# Mutating a nanobody against avian S100-B

The target was protein S100-B from Neognathae birds, a small calcium-binding protein of the EF-hand family.

Target sequence: MSELEKAMIAVIDAFHQYSGKEGDKHKLKKSELKELINNELPHFLGEIKDQETVDKVMEALDSNGDAECDFQEFVAFIAMVTAACHEFFEHE

The site was a largely hydrophobic surface formed by helices and their adjoining loops. The binder was a 120-residue nanobody (VHH), numbered sequentially along its chain rather than by an antibody scheme.

Starting design: QVQLQESGGGLVQAGGSLRLSCAASGSVSRPISMGWYRQAPGKQRELVAHSGLLGLTNYADSVKGRFTISRDNAKNTVYLQMNSLKPEDTAVYYCNAESMDRSGELYDYWGQGTQVTVSS

Co-folded model of the target and the binder:
Amino acid sequence: MSELEKAMIAVIDAFHQYSGKEGDKHKLKKSELKELINNELPHFLGEIKDQETVDKVMEALDSNGDAECDFQEFVAFIAMVTAACHEFFEHE
Amino acid sequence: QVQLQESGGGLVQAGGSLRLSCAASGSVSRPISMGWYRQAPGKQRELVAHSGLLGLTNYADSVKGRFTISRDNAKNTVYLQMNSLKPEDTAVYYCNAESMDRSGELYDYWGQGTQVTVSS
């Protein structure tokens, strides 16, 4: 398995580690998304402390309006974070 | 090497406003995040405001609605607009920046601090 394939599995594993702690195991609630970001992405996105910030992130991701984040929406989010991070890589 | 220099602190009456600036100097990669921390006498340094990737901002509960963080990436400068100041906002305010190298290692940089004093 390539390093890229391992990284993609890590994304899948991260989603499932936090999804379904309450209710639907195939979606992230706001609280589960907040926990995922704070534990797995604290240096990229910072520690989310308030509900308003969680609401804004979920609203940006929740394309179908059900106030939860499915896996496809999560992958889109990871792509946006990765693209933003890529702009800060040092190149010579 | 990143060097951070804060400015804009001072003495202000309660209810007043101040705008802090922090400019990066020296050889500088653009930081992935910048933020403001503060430390009052006898207390631990605490986060005030943070600006990360995707333009996400986070605030301490005690300053939410009164303080606004913003960045000018072209100048590698971060600002903190502080409105409706209270005596309990009195502290030394420190600028922080995180940079990432090509291997993915993170490096923290801190400014020297600027004093903010709010009189009643």

All structures and binding outcomes reported here were computed, not measured.

In the starting model, the binder's CDR1 lay against target Phe44 and Phe88. CDR2 placed Leu53, Leu54 and Leu56 on target residues including Phe44, Leu45, Met80 and Val81, while CDR3 reached target His43, Cys85 and Phe89. Each round mutated the best design so far, called the incumbent, and was compared with it.

## Round 1: R30N

Versus the starting design, the R30N variant was predicted to be about as good a binder. In CDR1, Arg30 had rested against target Phe88. Asn30 kept that contact and added a hydrogen bond to target His91, apparently for little net gain. The incumbent was unchanged.

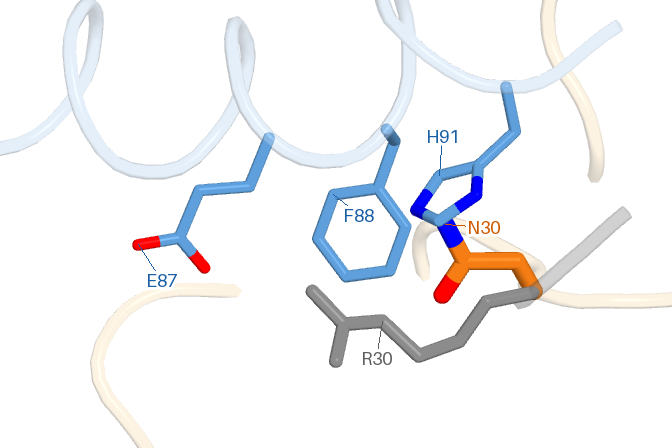
R30N near target Glu87, Phe88 and His91, with the old side chain in gray, the new one in orange and target residues in blue. Throughout, dashed lines are the polar contacts of just the one model drawn; only those that persist from model to model count as bonds in the text.

## Round 2: R30G, M100F and D101T

Following R30G, M100F and D101T, the nanobody was predicted to bind more strongly. Gly30 gave up most of the contact with target Phe88. In CDR3, Met100 had touched target Phe44, Cys85 and Phe89, whereas Phe100 lay against His43 and Phe44. Thr101 grazed target Phe89, where Asp101 had made no lasting contact. The binder's Leu54 also traded target Ala84 for Leu45.

An aromatic ring among aromatic neighbors may have helped, as may removing a negative charge near an acidic target, but no single mutation could be credited. All three were carried forward.

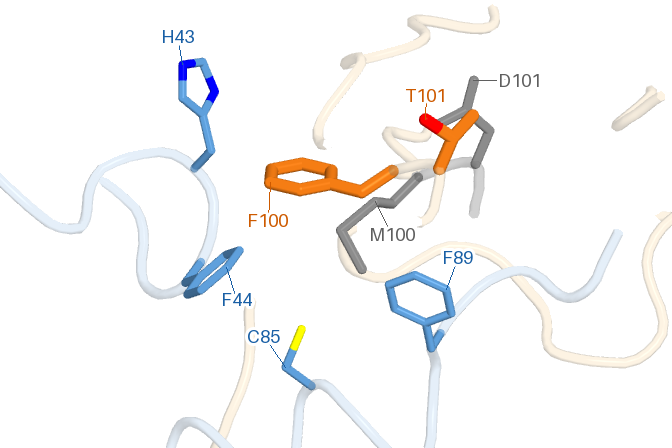
M100F and D101T with target His43, Phe44, Cys85 and Phe89.

## Round 3: V28K

For V28K, the predicted effect on binding was neutral. Neither valine nor lysine at this CDR1 position engaged the target consistently, so the added charge presumably had no partner. Val28 was retained.

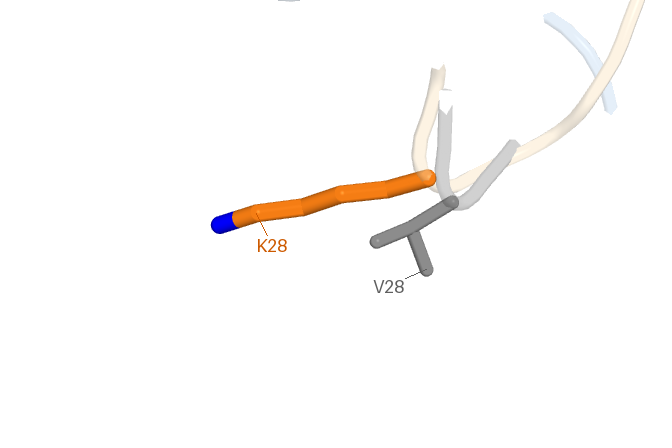
V28K, with no target residue close enough to be drawn.

## Round 4: L54I, L56D and F100A

Versus the incumbent, the variant with L54I, L56D and F100A was predicted to be the weaker binder. It could not be placed reliably on the target, so its new contacts were unknown. The binder's Leu54 had nestled among target Leu45, Phe77, Met80 and Val81, Leu56 had met Leu45 and Val57, and Phe100 had covered His43 and Phe44. Altered branching, a charge on a nonpolar surface and the loss of a ring could each have contributed. The mutations were discarded.

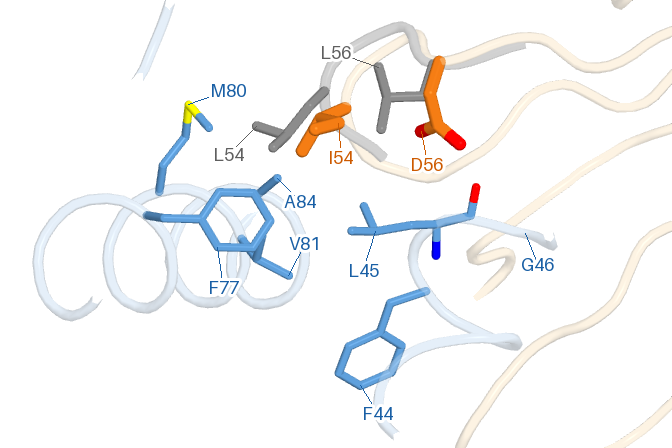
L54I and L56D with target Leu45, Phe77, Met80 and Val81.

## Round 5: N58V, E98R and F100M

Following N58V, E98R and F100M, the nanobody was expected to bind more weakly, and its position on the target became uncertain. Valine lacked the amide with which CDR2 Asn58 had hydrogen-bonded to the backbone of target Leu45. E98R reversed a CDR3 charge at the edge of target His43, and F100M removed the ring beside His43 and Phe44. The effects could not be separated, and none of the mutations was kept.

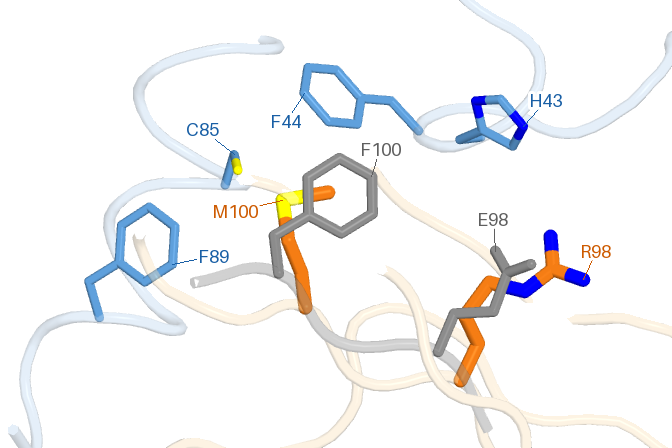
F100M and E98R with target His43, Phe44, Cys85 and Phe89.

## Round 6: G30T, S33G and T101A

For G30T, S33G and T101A together, the computed binding verdict was strongly unfavorable, with no dependable model of the complex. The binder's Gly30, Ser33 and Thr101 had only brushed target Phe88, His43 and Phe89, respectively, so those contacts did not explain so large a drop. Moving a glycine within CDR1 may have altered the loop's shape. The incumbent stood.

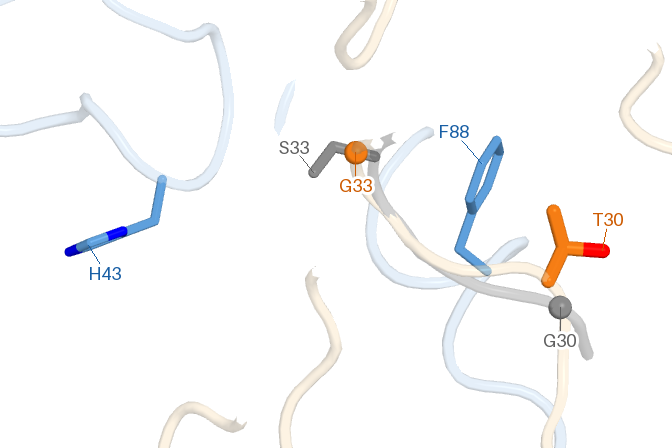
G30T and S33G with target His43 and Phe88.

## Round 7: L54E

Compared with the incumbent, the L54E variant was predicted to be the poorer binder, and no binding mode emerged with confidence. This mutation put a carboxylate where leucine had sat among target Leu45, Phe77, Met80 and Val81. Those nonpolar side chains could offer little to compensate for stripping water from a charge, which probably accounted for the loss. Leu54 stayed.

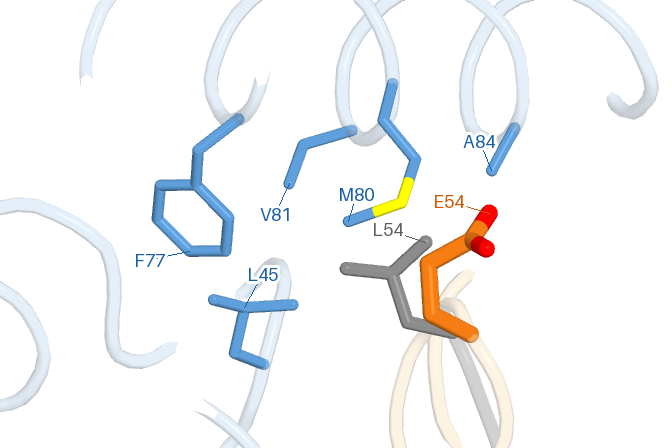
L54E with target Leu45, Phe77, Met80, Val81 and Ala84.

## Round 8: N58R

After N58R, the nanobody was predicted to bind less strongly, again without a trustworthy placement. Asn58 had used its short amide to hydrogen-bond to the backbone of target Leu45. Arginine can also donate hydrogen bonds, but may have been too long for that geometry, even with target Glu47 nearby. Asn58 was retained.

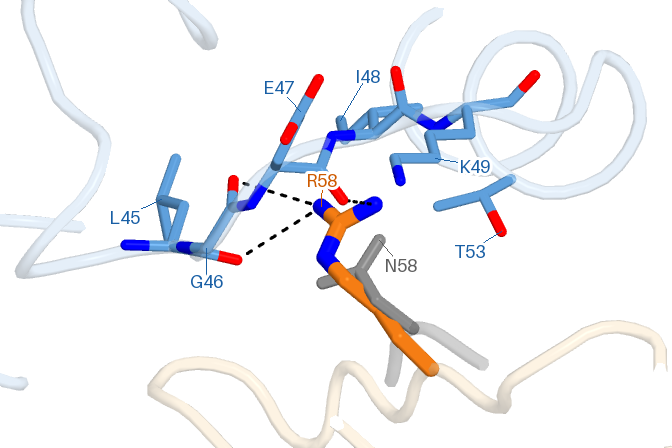
N58R beside the target stretch from Leu45 to Lys49, and Thr53.

## Round 9: F100K

For F100K, the predicted effect on binding was severely unfavorable, and the bound arrangement was left unresolved. A flexible, charged chain replaced the ring that had lain against target His43 and Phe44. The result suggested that this CDR3 position needed nonpolar bulk, consistent with the earlier decline of the combination containing Ala100. The mutation was rejected.

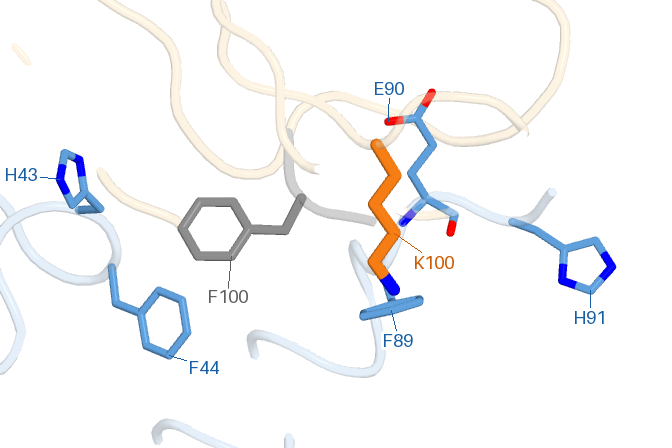
F100K laid onto the earlier design's pose, with target His43, Phe44 and Phe89.

## Round 10: G52F

Versus the incumbent, the G52F variant was predicted to be a far stronger binder. Gly52 in CDR2 had made only marginal contact with target Phe44. Phe52 spread across target His43, Phe44, Leu45 and Gly46, probably filling space that glycine had left empty.

The surrounding interface adjusted. The binder's Ser29, Phe100 and framework Arg71 all gained contact with target Phe88, while Phe100 left target Phe44 and Asn58 lost its hydrogen bond to target Leu45. This variant became the incumbent.

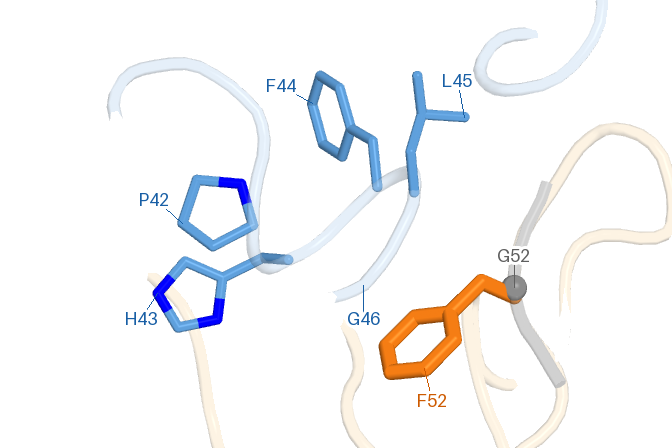
G52F with the target stretch from Pro42 to Gly46.

## Round 11: S99R

Following S99R, the nanobody was expected to bind about as strongly as before. Neither serine nor arginine at this CDR3 position held a contact with the target. The neighboring Phe100 lost its contact with target Phe88, at no evident cost. Ser99 was retained.

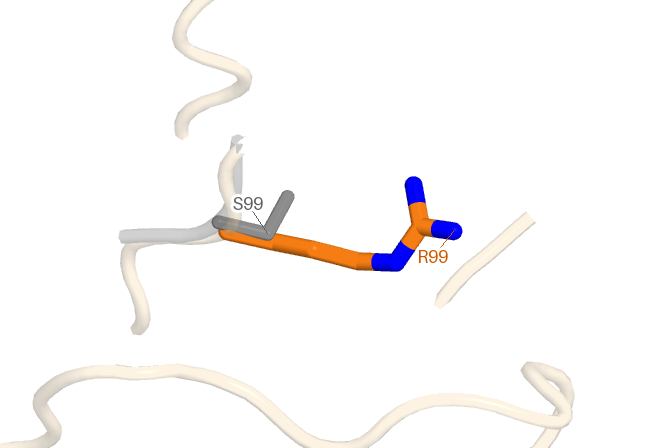
S99R, with no target residue near enough to appear.

## Round 12: S29R

For S29R, the computed binding verdict was neutral. Ser29 in CDR1 had touched target Phe88 and hydrogen-bonded to the backbone of Phe89. Arg29 preserved both interactions, lay against Phe89, and added hydrogen bonds involving target Glu87 and Glu90. The cost of ordering a long side chain near the target's terminus may have offset these additions. The incumbent was unchanged.

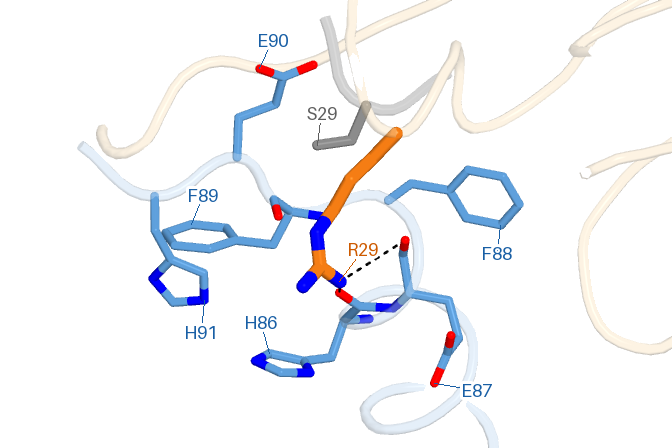
S29R with the target stretch from His86 to His91.

## Round 13: F52L, N58Y and L106I

Against the incumbent, the variant with F52L, N58Y and L106I was predicted to be a much weaker binder. Leu52 still met target Phe44, Leu45 and Gly46 but no longer reached His43. Tyr58 exchanged the contact and backbone hydrogen bond that Asn58 now made with target Glu47 for a bond to the Leu45 backbone and contacts with Leu45, Gly46, Ile48 and Thr53. Ile106 in CDR3 touched target His43, as leucine had.

The binder's Ser29 lost its hold on target Phe88 and Phe89, and Phe100 moved from target Phe88 back to Phe44. Losing the ring at position 52 was a plausible cause, though this round did not isolate it. The mutations were dropped.

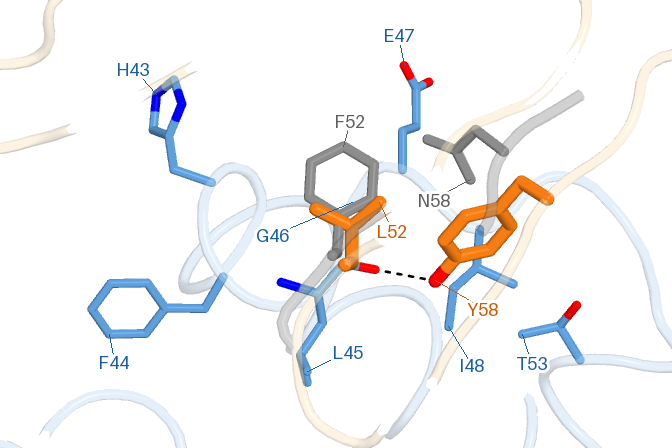
F52L and N58Y with the target stretch from His43 to Ile48, and Thr53.

## Round 14: S29T

With S29T, predicted binding remained about as strong as before. Thr29 kept the contact with target Phe88, shifted the hydrogen bond from the backbone of Phe89 to that of Phe88, and touched Glu90. Serine, arginine and threonine could all bond to the target backbone here, which may explain the tolerance. Ser29 stayed.

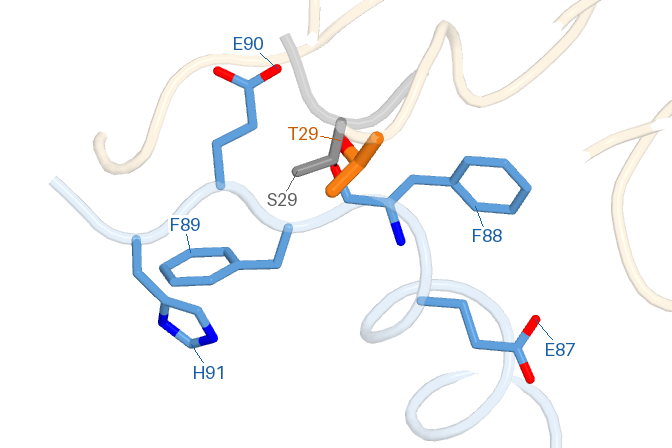
S29T with the target stretch from Glu87 to His91.

## Round 15: F52K

For F52K, the predicted binding verdict was strongly unfavorable. Lys52 still ran along target Phe44, Leu45 and Gly46, but replaced the ring's contact with His43 by a hydrogen bond to that residue's backbone. The binder's Ser29, Ile32 and Asn58 lost interactions with target Phe89, Phe44 and Glu47, respectively, while Phe100 settled against target His43 and Phe44. A polar bond apparently could not substitute for a broad, flat surface. Phe52 was retained.

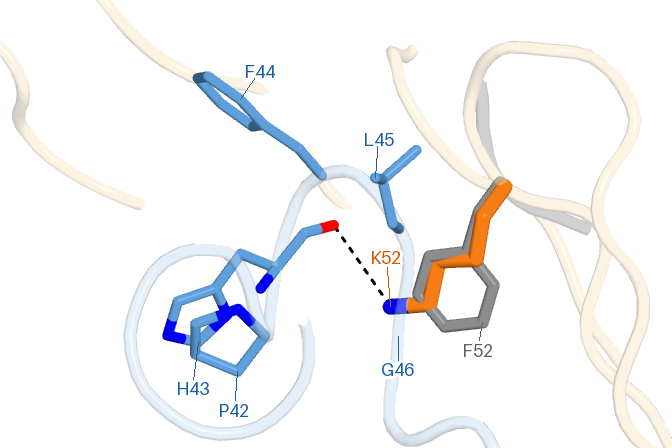
F52K with target Pro42, His43, Phe44, Leu45 and Gly46.

## Round 16: L53V

Versus the incumbent, the L53V variant was predicted to be a comparable binder. Val53 in CDR2 preserved the main-chain hydrogen bond with target Phe44 and the contacts with Phe44, Ala84 and Phe88, losing only Cys85. The smaller hydrophobic side chain evidently sufficed, but offered no gain, and Leu53 stayed.

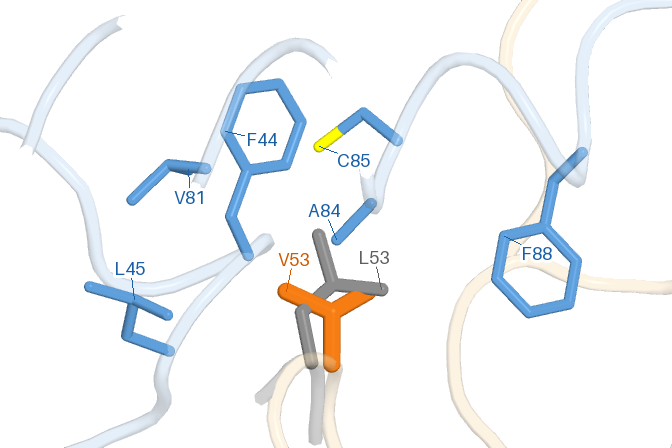
L53V with target Phe44, Ala84, Cys85 and Phe88.

## Round 17: F52M

Following F52M, the nanobody was predicted to bind far more weakly. Met52 touched target Leu45 and Gly46 but lost His43 and Phe44. The binder's Ser29 let go of target Phe88 and Phe89, and Ile32 left target Phe44, which Phe100 contacted again. Hydrophobicity alone therefore seemed insufficient. Together with the glycine, leucine and lysine variants, this pointed to a need for a rigid aromatic ring at position 52. The mutation was discarded.

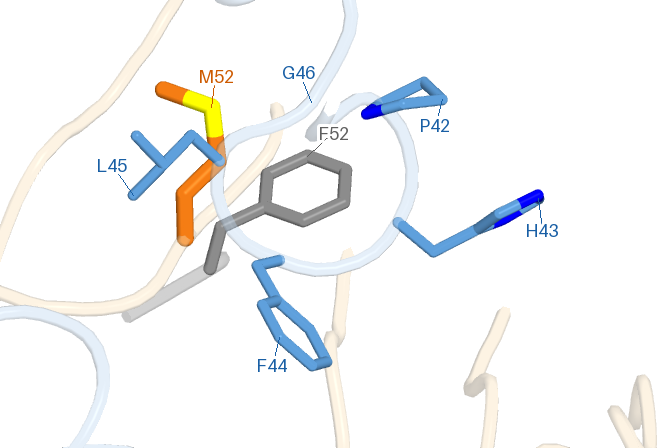
F52M with target His43, Phe44, Leu45 and Gly46.

## The final design

The best design was the variant from round 10, carrying R30G, G52F, M100F and D101T. It was predicted to bind far more strongly than the starting design, and its interface was modelled with confidence.

Final sequence: QVQLQESGGGLVQAGGSLRLSCAASGSVSGPISMGWYRQAPGKQRELVAHSFLLGLTNYADSVKGRFTISRDNAKNTVYLQMNSLKPEDTAVYYCNAESFTRSGELYDYWGQGTQVTVSS

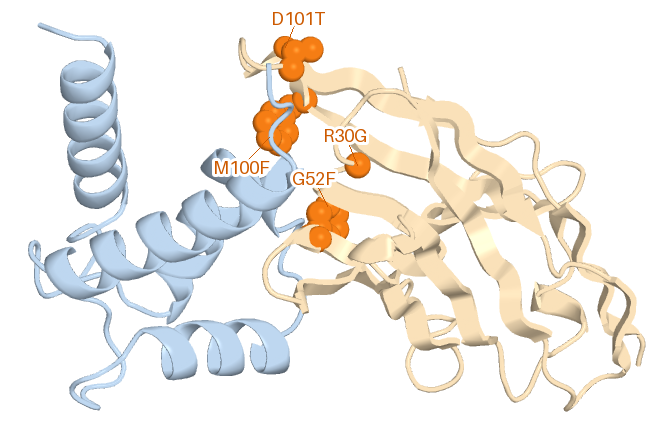
The final complex, with the target in pale blue, the binder in pale orange and the side chains that differ from the start as orange spheres.

## What this target wants from a binder

The predictions favored nonpolar coverage of target His43 to Gly46 and of the patch running from Met80 to Phe89. The clearest preference was for phenylalanine at binder position 52, spanning the first stretch. Binder Phe100, which finally lay against target Cys85, Phe88 and Phe89, also appeared important, although its advantage over methionine was never isolated.

Between these rings, binder position 53 accepted leucine or valine, with its backbone bonded to target Phe44. Leucines at binder positions 54 and 56 covered target Leu45, with Leu54 also reaching Met80. At the rim, the models favored keeping the binder's compact Asn58 and allowed several hydrogen-bonding side chains at position 29.

The predictions argued against charges at binder positions 52, 54 and 100, arginine at 58, and non-aromatic replacements for Phe52. Extra hydrogen bonds at the rim and positive charges at the non-contacting binder positions 28 and 99 brought no computed benefit.